Designing a minibinder against a type II restriction endonuclease

A phenylalanine sits on a helix at the centre of this site, with aliphatic side chains beside it and arginines, lysines and histidines around it. The target is a type II restriction endonuclease from Enterobacteriaceae, and the binder is a 64-residue pair of helices.

Target sequence: VSIKNDGHYFCRAGGNRPDGLNEPVTKDPDEQLIDRRRVEYDIFLLVEELHVLDIIKKGFDSVDEFIALANSVSNRRKSRAGKSLELHLEKLFIEHGLRHFSTQAVTEGNKKPDFLFPSAEAYHNVEFPVENLRMLAVKTTCKDRWRQILNEADKIHQVHLFTLQEGVSSAQYREMKDAGVRLVVPSTLHKKYPEAVREELITLGAFITELIELYAELS

Starting binder: MDLTSRLYRVLQMLLAAFEKMDEAEDNGDDDEEMEELEDEQARLLVIAAYLIERMKEEERRRRQ

In silico complex, binder last:
């Protein structure tokens, strides 16, 4: 881990050459996701501090004023975590060569799965083989909210759920599996899951590779 | 524009986004406007993390 190289990017950014750093991606997307979210959180905290610290230092005229600021800060931290995860995944899919997906596609009953593969057009095409359709739902944590995804795409009976959840019990995993849910979990988090469950987890890298291969014949 | 200048601009836009969200909360703006601001914030954060990764990779290559 090269943490020392990570924390000082302003000091180390002087060699910015316009030489086409559209490099082939050779990094493990599971590690990239975790690293990018850590950096994102550090940036968010820095900007938050720049924004609110002077207010805190000046103090407050009432307890209500203090509580209002604290609630605003807390709500922003929560809102950030959920919205950015989908965007990180989308960017990593493209960087790693998985370009056959749709976001914000509408399915039956005005449902909007986070990702449909290979596209919204394929999902609505009665001639496209249903067994080649995929859905990926995205939830930062999933113990209490995973069932919400089960009705987001009527044609797809086994859905994938990407999560950063640090473990679920074997019993809960069995419920998910029985309901047709497969878990995609970054490899670095697999050790947080029971051993019996770990063998059934899909890494982000494996998910991406599988779908690239599945859609290799599409244009 | 080099990666450092792009990152600086993104950080400035993030600060502006925080200010816009404060104003929206104070004015009681509807959920749609707040959601657009939250989406903008998320996009800017993802871009910033990407830029930092590129800067680290570029520096790593200079050492080689």
């Amino acid at each position: 881990v090269s943490i020392k190289n990570d924390g000082h990017y302003f000091c180390r950014a002087g060699g910015n050459r316009p030489d086409g750093l559209n490099e082939p991606v050779t990094k493990d997307p599971d590690e990239q996701l975790i690293d990018r979210r850590r950096v994102e959180y550090d940036i968010f905290l820095l900007v938050e501090e720049l924004h609110v610290l002077d207010i805190i230092k000046k103090g407050f005229d009432s307890v209500d004023e203090f509580i209002a600021l604290a609630n605003s800060v807390s709500n922003r931290r929560k809102s950030r975590a959920g919205k950015s995860l989908e965007l990180h995944l989308e960017k990593l899919f493209i960087e790693h060569g998985l370009r056959h997906f749709s976001t914000q596609a509408v399915t039956e009953g005005n449902k909007k799965p986070d990702f449909l593969f290979p596209s919204a057009e394929a999902y609505h095409n009665v001639e496209f083989p249903v067994e080649n359709l995929r859905m990926l739902a995205v939830k930062t944590t999933c113990k209490d909210r995973w069932r919400q995804i089960l009705n987001e795409a009527d044609k797809i009976h086994q859905v994938h759920l990407f999560t950063l959840q640090e473990g679920v019990s074997s019993a809960q995993y069995r419920e998910m599996k029985d309901a047709g849910v497969r878990l995609v979990v970054p490899s670095t988090l697999h050790k947080k899951y029971p051993e019996a469950v770990r063998e059934e987890l899909i890494t982000l890298g494996a998910f991406i590779t599988e779908l690239i291969e599945l859609y290799a014949e599409l244009s | 524009m080099d990666l450092t200048s792009r990152l600086y601009r993104v950080l400035q836009m993030l600060l502006a986004a925080f200010e816009k969200m404060d104003e929206a909360e104070d004015n009681g703006d509807d959920d749609e406007e707040m959601e657009e601001l939250e989406d903008e914030q998320a996009r800017l954060l993802v871009i910033a993390a990407y830029l930092i990764e590129r800067m680290k990779e570029e520096e790593r290559r200079r050492r080689q």

That phenylalanine is the target's Phe44. Each effect is judged from a modelled interface, so structures and outcomes alike are computed, not measured. Every variant makes replacements in the parent sequence, meaning the best binder so far, which is initially the starting one.

What does V46S+E57D do? On the binder's second helix, Val46 rests against target Ser84, Leu87 and His88, while Glu57 grazes target Lys27.

Prediction: The modelled interaction gets much weaker, and the binder cannot be placed reliably. Losing a nonpolar contact at position 46 is the likelier cause, though this variant does not separate the two replacements.

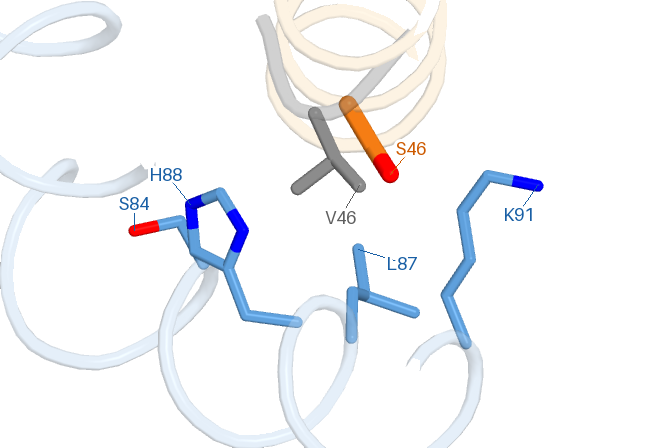
V46S laid onto the parent's pose near target Ser84, Leu87 and His88, with the old side chain gray, the new one orange and target residues blue. In every panel, a dashed line is a polar contact in that particular model; some don't hold up in repeat predictions, and the text doesn't count them.

How does L15D+F18Y fare? On the binder's first helix, Leu15 touches target Val47 and Leu50, and Phe18 lies among target Phe44, Val47, Glu48, His51 and Arg76.

Prediction: The pair is predicted to weaken binding greatly. Asp15 hydrogen-bonds to target His51 and Tyr18 reaches target Arg80, but the binder moves, losing polar links from its Asp22, Glu25 and Glu35. This hydrophobic patch probably accommodates added charge and polarity poorly.

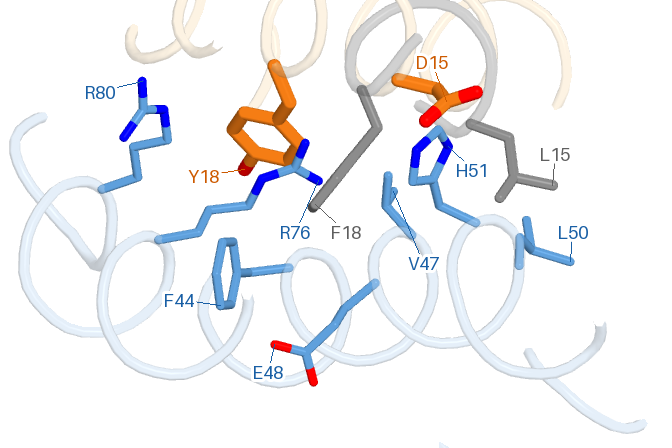
L15D and F18Y with target Phe44, Val47, Leu50 and His51.

What follows from E35K+E53K? The binder's Glu35 forms a salt bridge with target Lys83, while Glu53 pairs with target Arg36 and hydrogen-bonds to target Gln32.

Prediction: Modelled binding is far weaker. The binder docks differently, with Lys35 making no lasting contact and Lys53 skimming target Pro18 and Asp19. Two positive charges facing basic partners plausibly turn attraction into repulsion.

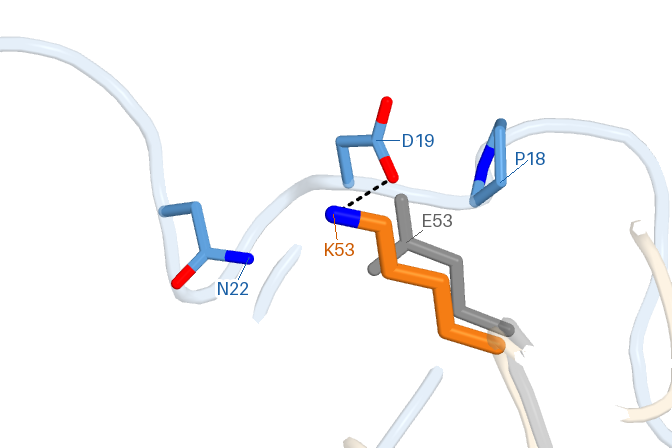
E53K near target Pro18 and Asp19, with the old binder laid onto the new pose.

Neither Leu7 nor Glu58 of the binder consistently touches the target. What does L7D+E58Y do?

Prediction: The modelled interaction gets weaker. Asp7 has no steady partner, while Tyr58 meets target Pro18, Asp19, Gly20 and Glu23. The binder slides and its Glu53 nears target Asp35, a repulsion that may offset the added contact.

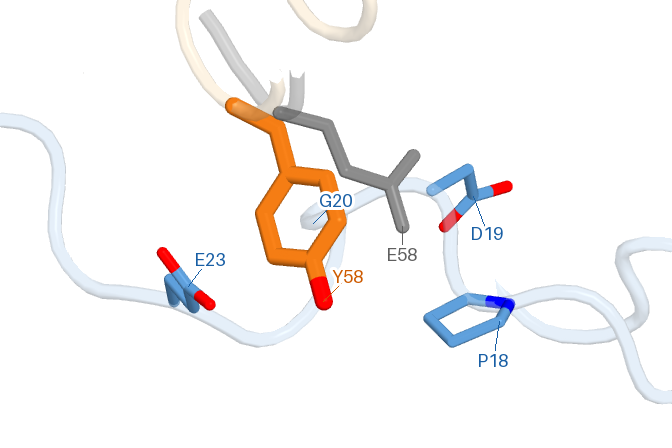
E58Y near target Pro18, Asp19 and Glu23, with the old binder laid onto the new pose.

What about E38P+I52A+M55E? The binder's Glu38 hydrogen-bonds to target Ser79 and touches Lys83, Ile52 meets target Val39 and Ile43, and Met55 has no steady partner.

Prediction: Modelled binding is about the same, and the parent sequence stays. Pro38 rests on target Ser79, Ala52 only brushes target Val39, and Glu55 stays free. Salt bridges to target Lys83 vanish, perhaps balanced by rearranged hydrogen bonds to target Ser72 and Asn75.

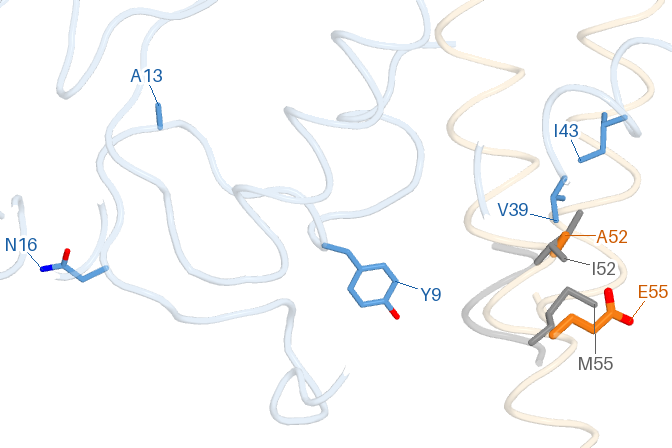
I52A and M55E with target Tyr9, Val39 and Ile43.

How does T4W+A42Y+E57R compare? The binder's Ala42 sits against target Lys83 and Ser84, Glu57 grazes target Lys27, and Thr4 has no lasting contact.

Prediction: These replacements are predicted to weaken binding sharply. In a different docking arrangement, Trp4 meets target Ile3 and Lys4, Tyr42 meets target Leu87, His88 and Lys91, and Arg57 pairs with target Glu23. Tyrosine may be too large for the space alanine occupies.

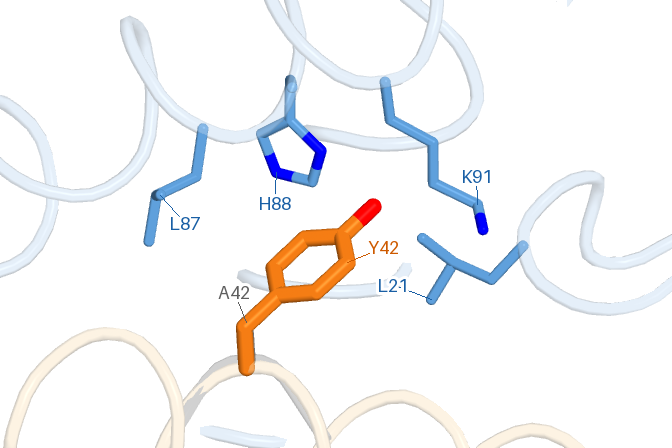
A42Y near target Leu87, His88 and Lys91, with the old binder laid onto the new pose.

What does L11Y+E53K do? The binder's Leu11 lightly touches target Ile43 and Val47, and Glu53 links to target Gln32 and Arg36.

Prediction: Binding is predicted to weaken. Tyr11 settles against target Tyr9, Phe10 and Ile43, but Lys53 only skims target Asp35 and Arg36. The lost salt bridge and hydrogen bond may outweigh the new aromatic contacts.

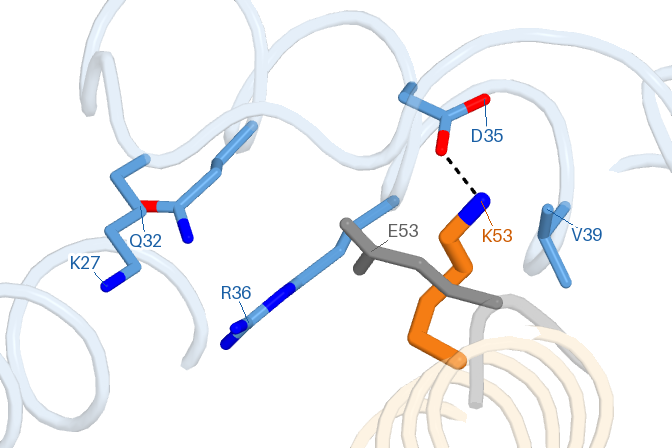
E53K with target Gln32, Asp35 and Arg36.

The binder's Ala49 nestles among target Arg36, Val39 and Glu40, while its Asp2 and Arg63 lack steady partners. What follows from D2Q+A49N+R63W?

Prediction: The modelled interaction gets much weaker. Of the new residues only Asn49 engages, hydrogen-bonding to the backbone of target Arg36 and touching Val39 and His88. Salt bridges to target Lys83 disappear, so fitting the polar amide may displace the helix.

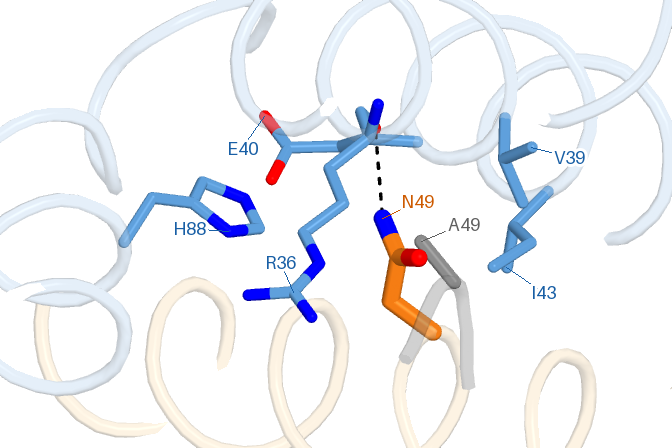
A49N with target Arg36, Val39, Glu40 and His88.

What about L3Q+L7I+V46S? Of these binder positions, only Val46 consistently meets the target, at Ser84, Leu87 and His88.

Prediction: Modelled binding is far weaker, with no dependable placement of the binder. Two variants sharing only V46S now behave alike, which suggests that the valine matters.

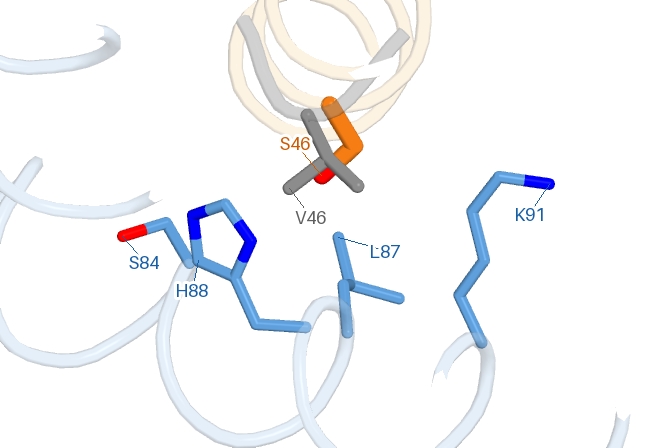
V46S laid onto the parent's pose beside target Ser84, Leu87 and His88.

How does L45M+R61K fare? The binder's Leu45 lies against target Glu40, Phe44 and Arg80, and Arg61 pairs with target Glu23.

Prediction: The modelled interaction is essentially unchanged, so neither replacement is kept. Met45 touches target Glu40, Ile43 and Phe44, while Lys61 loses the salt bridge and some contacts elsewhere lapse. Methionine seems an adequate hydrophobic substitute for leucine.

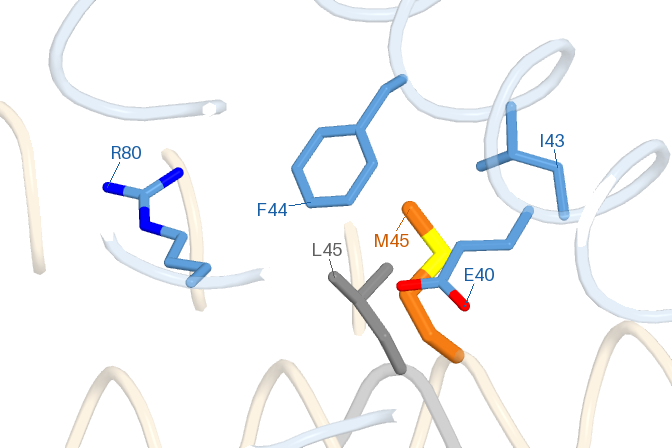
L45M with target Glu40, Ile43, Phe44 and Arg80.

What follows from L14P+E53I? The binder's Leu14, within the first helix, leans on target Val47, and Glu53 links to target Gln32 and Arg36.

Prediction: The modelled interaction gets far weaker. Pro14 hardly reaches target Val47, Ile53 lies against target Arg36 and Val39 without the salt bridge, and the binder's Phe18 leaves target Phe44. Proline may distort the helix, compounding the loss of the charge pair.

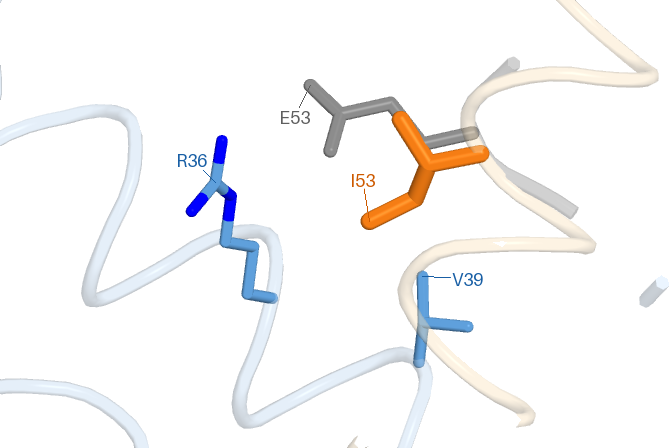
E53I near target Arg36 and Val39, with the old binder laid onto the new pose.

What does L45H+R54S do? The binder's Leu45 covers target Glu40, Phe44 and Arg80, whereas Arg54 has no lasting contact.

Prediction: The pair is predicted to weaken binding greatly. His45 keeps target Glu40 and Phe44 but not Arg80, and Ser54 stays free. Since methionine also gives up that arginine, histidine's polarity or rigid shape is the likelier problem.

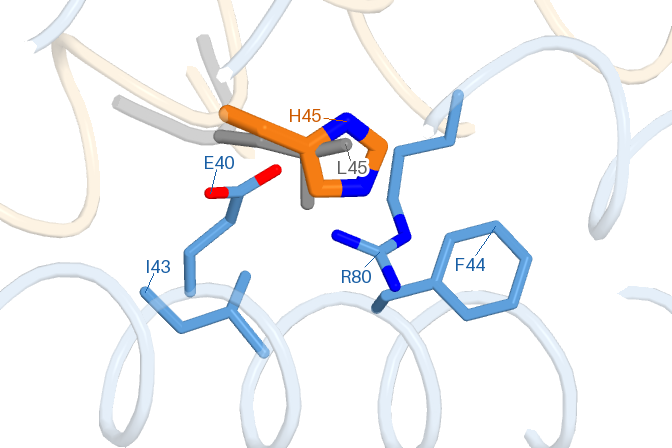
L45H with target Glu40, Ile43, Phe44 and Arg80.

How does D2N+L45A+A49Y compare? The binder's Leu45 meets target Glu40, Phe44 and Arg80, Ala49 meets target Arg36, Val39 and Glu40, and Asp2 sits in a loop without a steady partner.

Prediction: Modelled binding falls steeply. Asn2 stays free, Ala45 loses target Arg80, and Tyr49 extends to target Ile43 and His88. The binder moves and its Glu53 no longer pairs with target Arg36, so the ring may crowd one spot while alanine underfills the other.

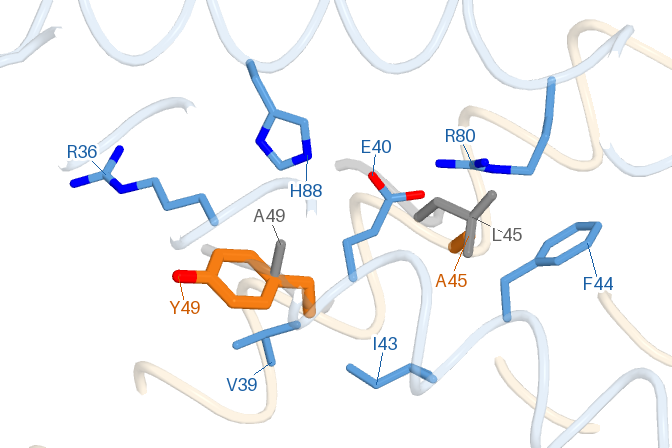
L45A and A49Y with target Arg36, Glu40, Ile43, Phe44 and His88.

What about A49V+E59A? The binder's Ala49 sits against target Arg36, Val39 and Glu40, while Glu59 has no consistent contact.

Prediction: The pair is predicted to strengthen binding, and this variant becomes the parent sequence. Val49 keeps alanine's partners and adds target His88, while Ala59 stays free. The binder also shifts, letting its Asp22 hydrogen-bond to target Ser72. A modestly larger nonpolar side chain may fit well here, though the gain cannot be assigned to valine alone.

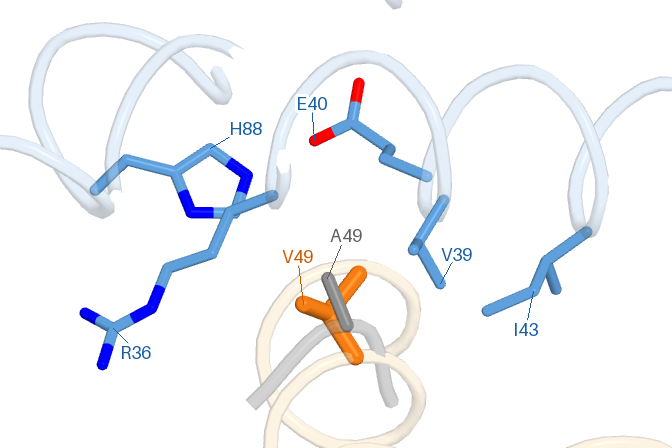
A49V with target Arg36, Val39, Glu40 and His88.

What does F18Q+E19T+V46N do? The binder's Phe18 lies among target Phe44, Val47, Glu48, His51 and Arg76, Glu19 touches target His51, and Val46 rests on target Leu87 and His88.

Prediction: The modelled interaction gets much weaker, and the placement is too uncertain to describe new contacts. Polar amides replace a hydrophobic side chain on each helix, which probably removes anchors from both.

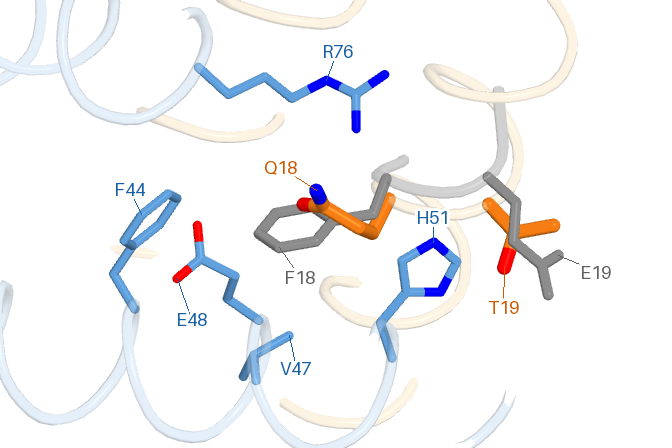
F18Q and E19T with target Phe44, Val47, His51 and Arg76.

How does L7F+L11I+Q41M fare? The binder's Leu7 lacks a steady partner, Leu11 brushes target Ile43 and Val47, and Gln41 grazes target Phe44, Arg76, Ser79 and Arg80.

Prediction: The modelled interaction gets stronger, and all three replacements join the parent sequence. Phe7 reaches target Ile43, Ile11 settles on target Val47, and Met41 lies against target Phe44, Arg76 and Arg80. Turning loose or absent contacts into nonpolar packing probably explains the gain, although each replacement's share is unknown.

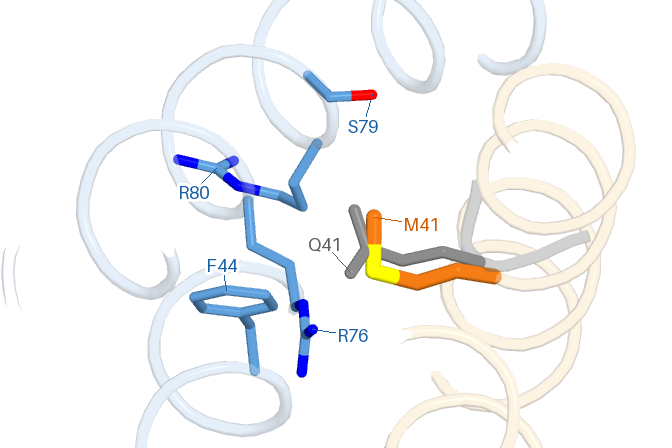
Q41M with target Phe44, Arg76, Ser79 and Arg80.

What follows from I11L+E35D+V49A? The binder's Ile11 touches target Val47, Glu35 pairs with target Lys83, and Val49 meets target Arg36, Val39, Glu40 and His88.

Prediction: Modelled binding holds roughly level, and the parent sequence is retained. Asp35 preserves the salt bridge, Leu11 only skims target Ile43 and Val47, and Ala49 gives up target Arg36 and His88. The contacts do not explain why looser packing costs so little, but neither Ile11 nor Val49 appears essential in this setting.

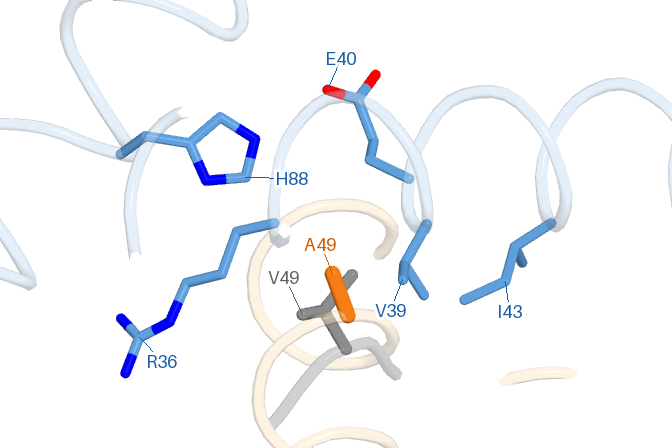
V49A with target Arg36, Val39, Glu40 and His88.

What about E19K+Y50L+K56E? The binder's Glu19 rests on target His51, Tyr50 lies along target Lys91, and Lys56 brushes target Val39.

Prediction: The modelled interaction stays much the same, and these replacements are not carried forward. Lys19 only grazes target His51, Leu50 meets target Arg36 and Lys91, and Glu56 reaches target Cys11. These positions may be tolerant, or small gains and losses may cancel.

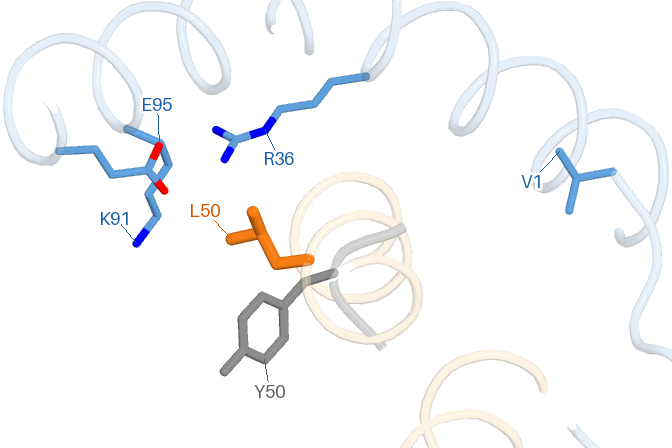
Y50L with target Arg36, Lys91 and Glu95.

The best binder overall carries L7F+L11I+Q41M+A49V+E59A. It is predicted to bind far more strongly than the starting one, and its interface is modelled with confidence.

Final binder: MDLTSRFYRVIQMLLAAFEKMDEAEDNGDDDEEMEELEDEMARLLVIAVYLIERMKEEARRRRQ

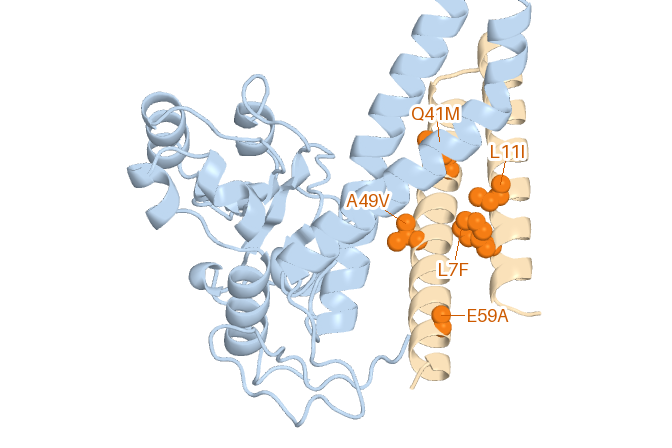
The whole final complex, with the target pale blue, the binder pale orange and side chains that differ from the start as orange spheres.

For this target, the predictions favor a hydrophobic face covering target Ile43, Phe44 and Val47. The binder supplies it through Phe7, Ile11, Leu14, Leu15 and Phe18 on the first helix, and Met41 and Leu45 on the second, with methionine apparently acceptable at 45. Compact nonpolar side chains suit the neighbouring binder positions: alanine at 42, valine at 46, and valine or alanine at 49.

Around that face, the predictions favor acidic binder residues opposite the target's basic ones: Asp22 and Glu25 for target Arg76, glutamate or aspartate at 35 together with Asp39 for target Lys83, and Glu53 for target Arg36. Because every variant combines replacements, the advice on what to avoid is inferred. The predictions disfavor polar side chains at binder positions 15, 18, 45, 46 and 49, bulky rings at 42 and 49, proline at 14, and losing the negative charge at 53.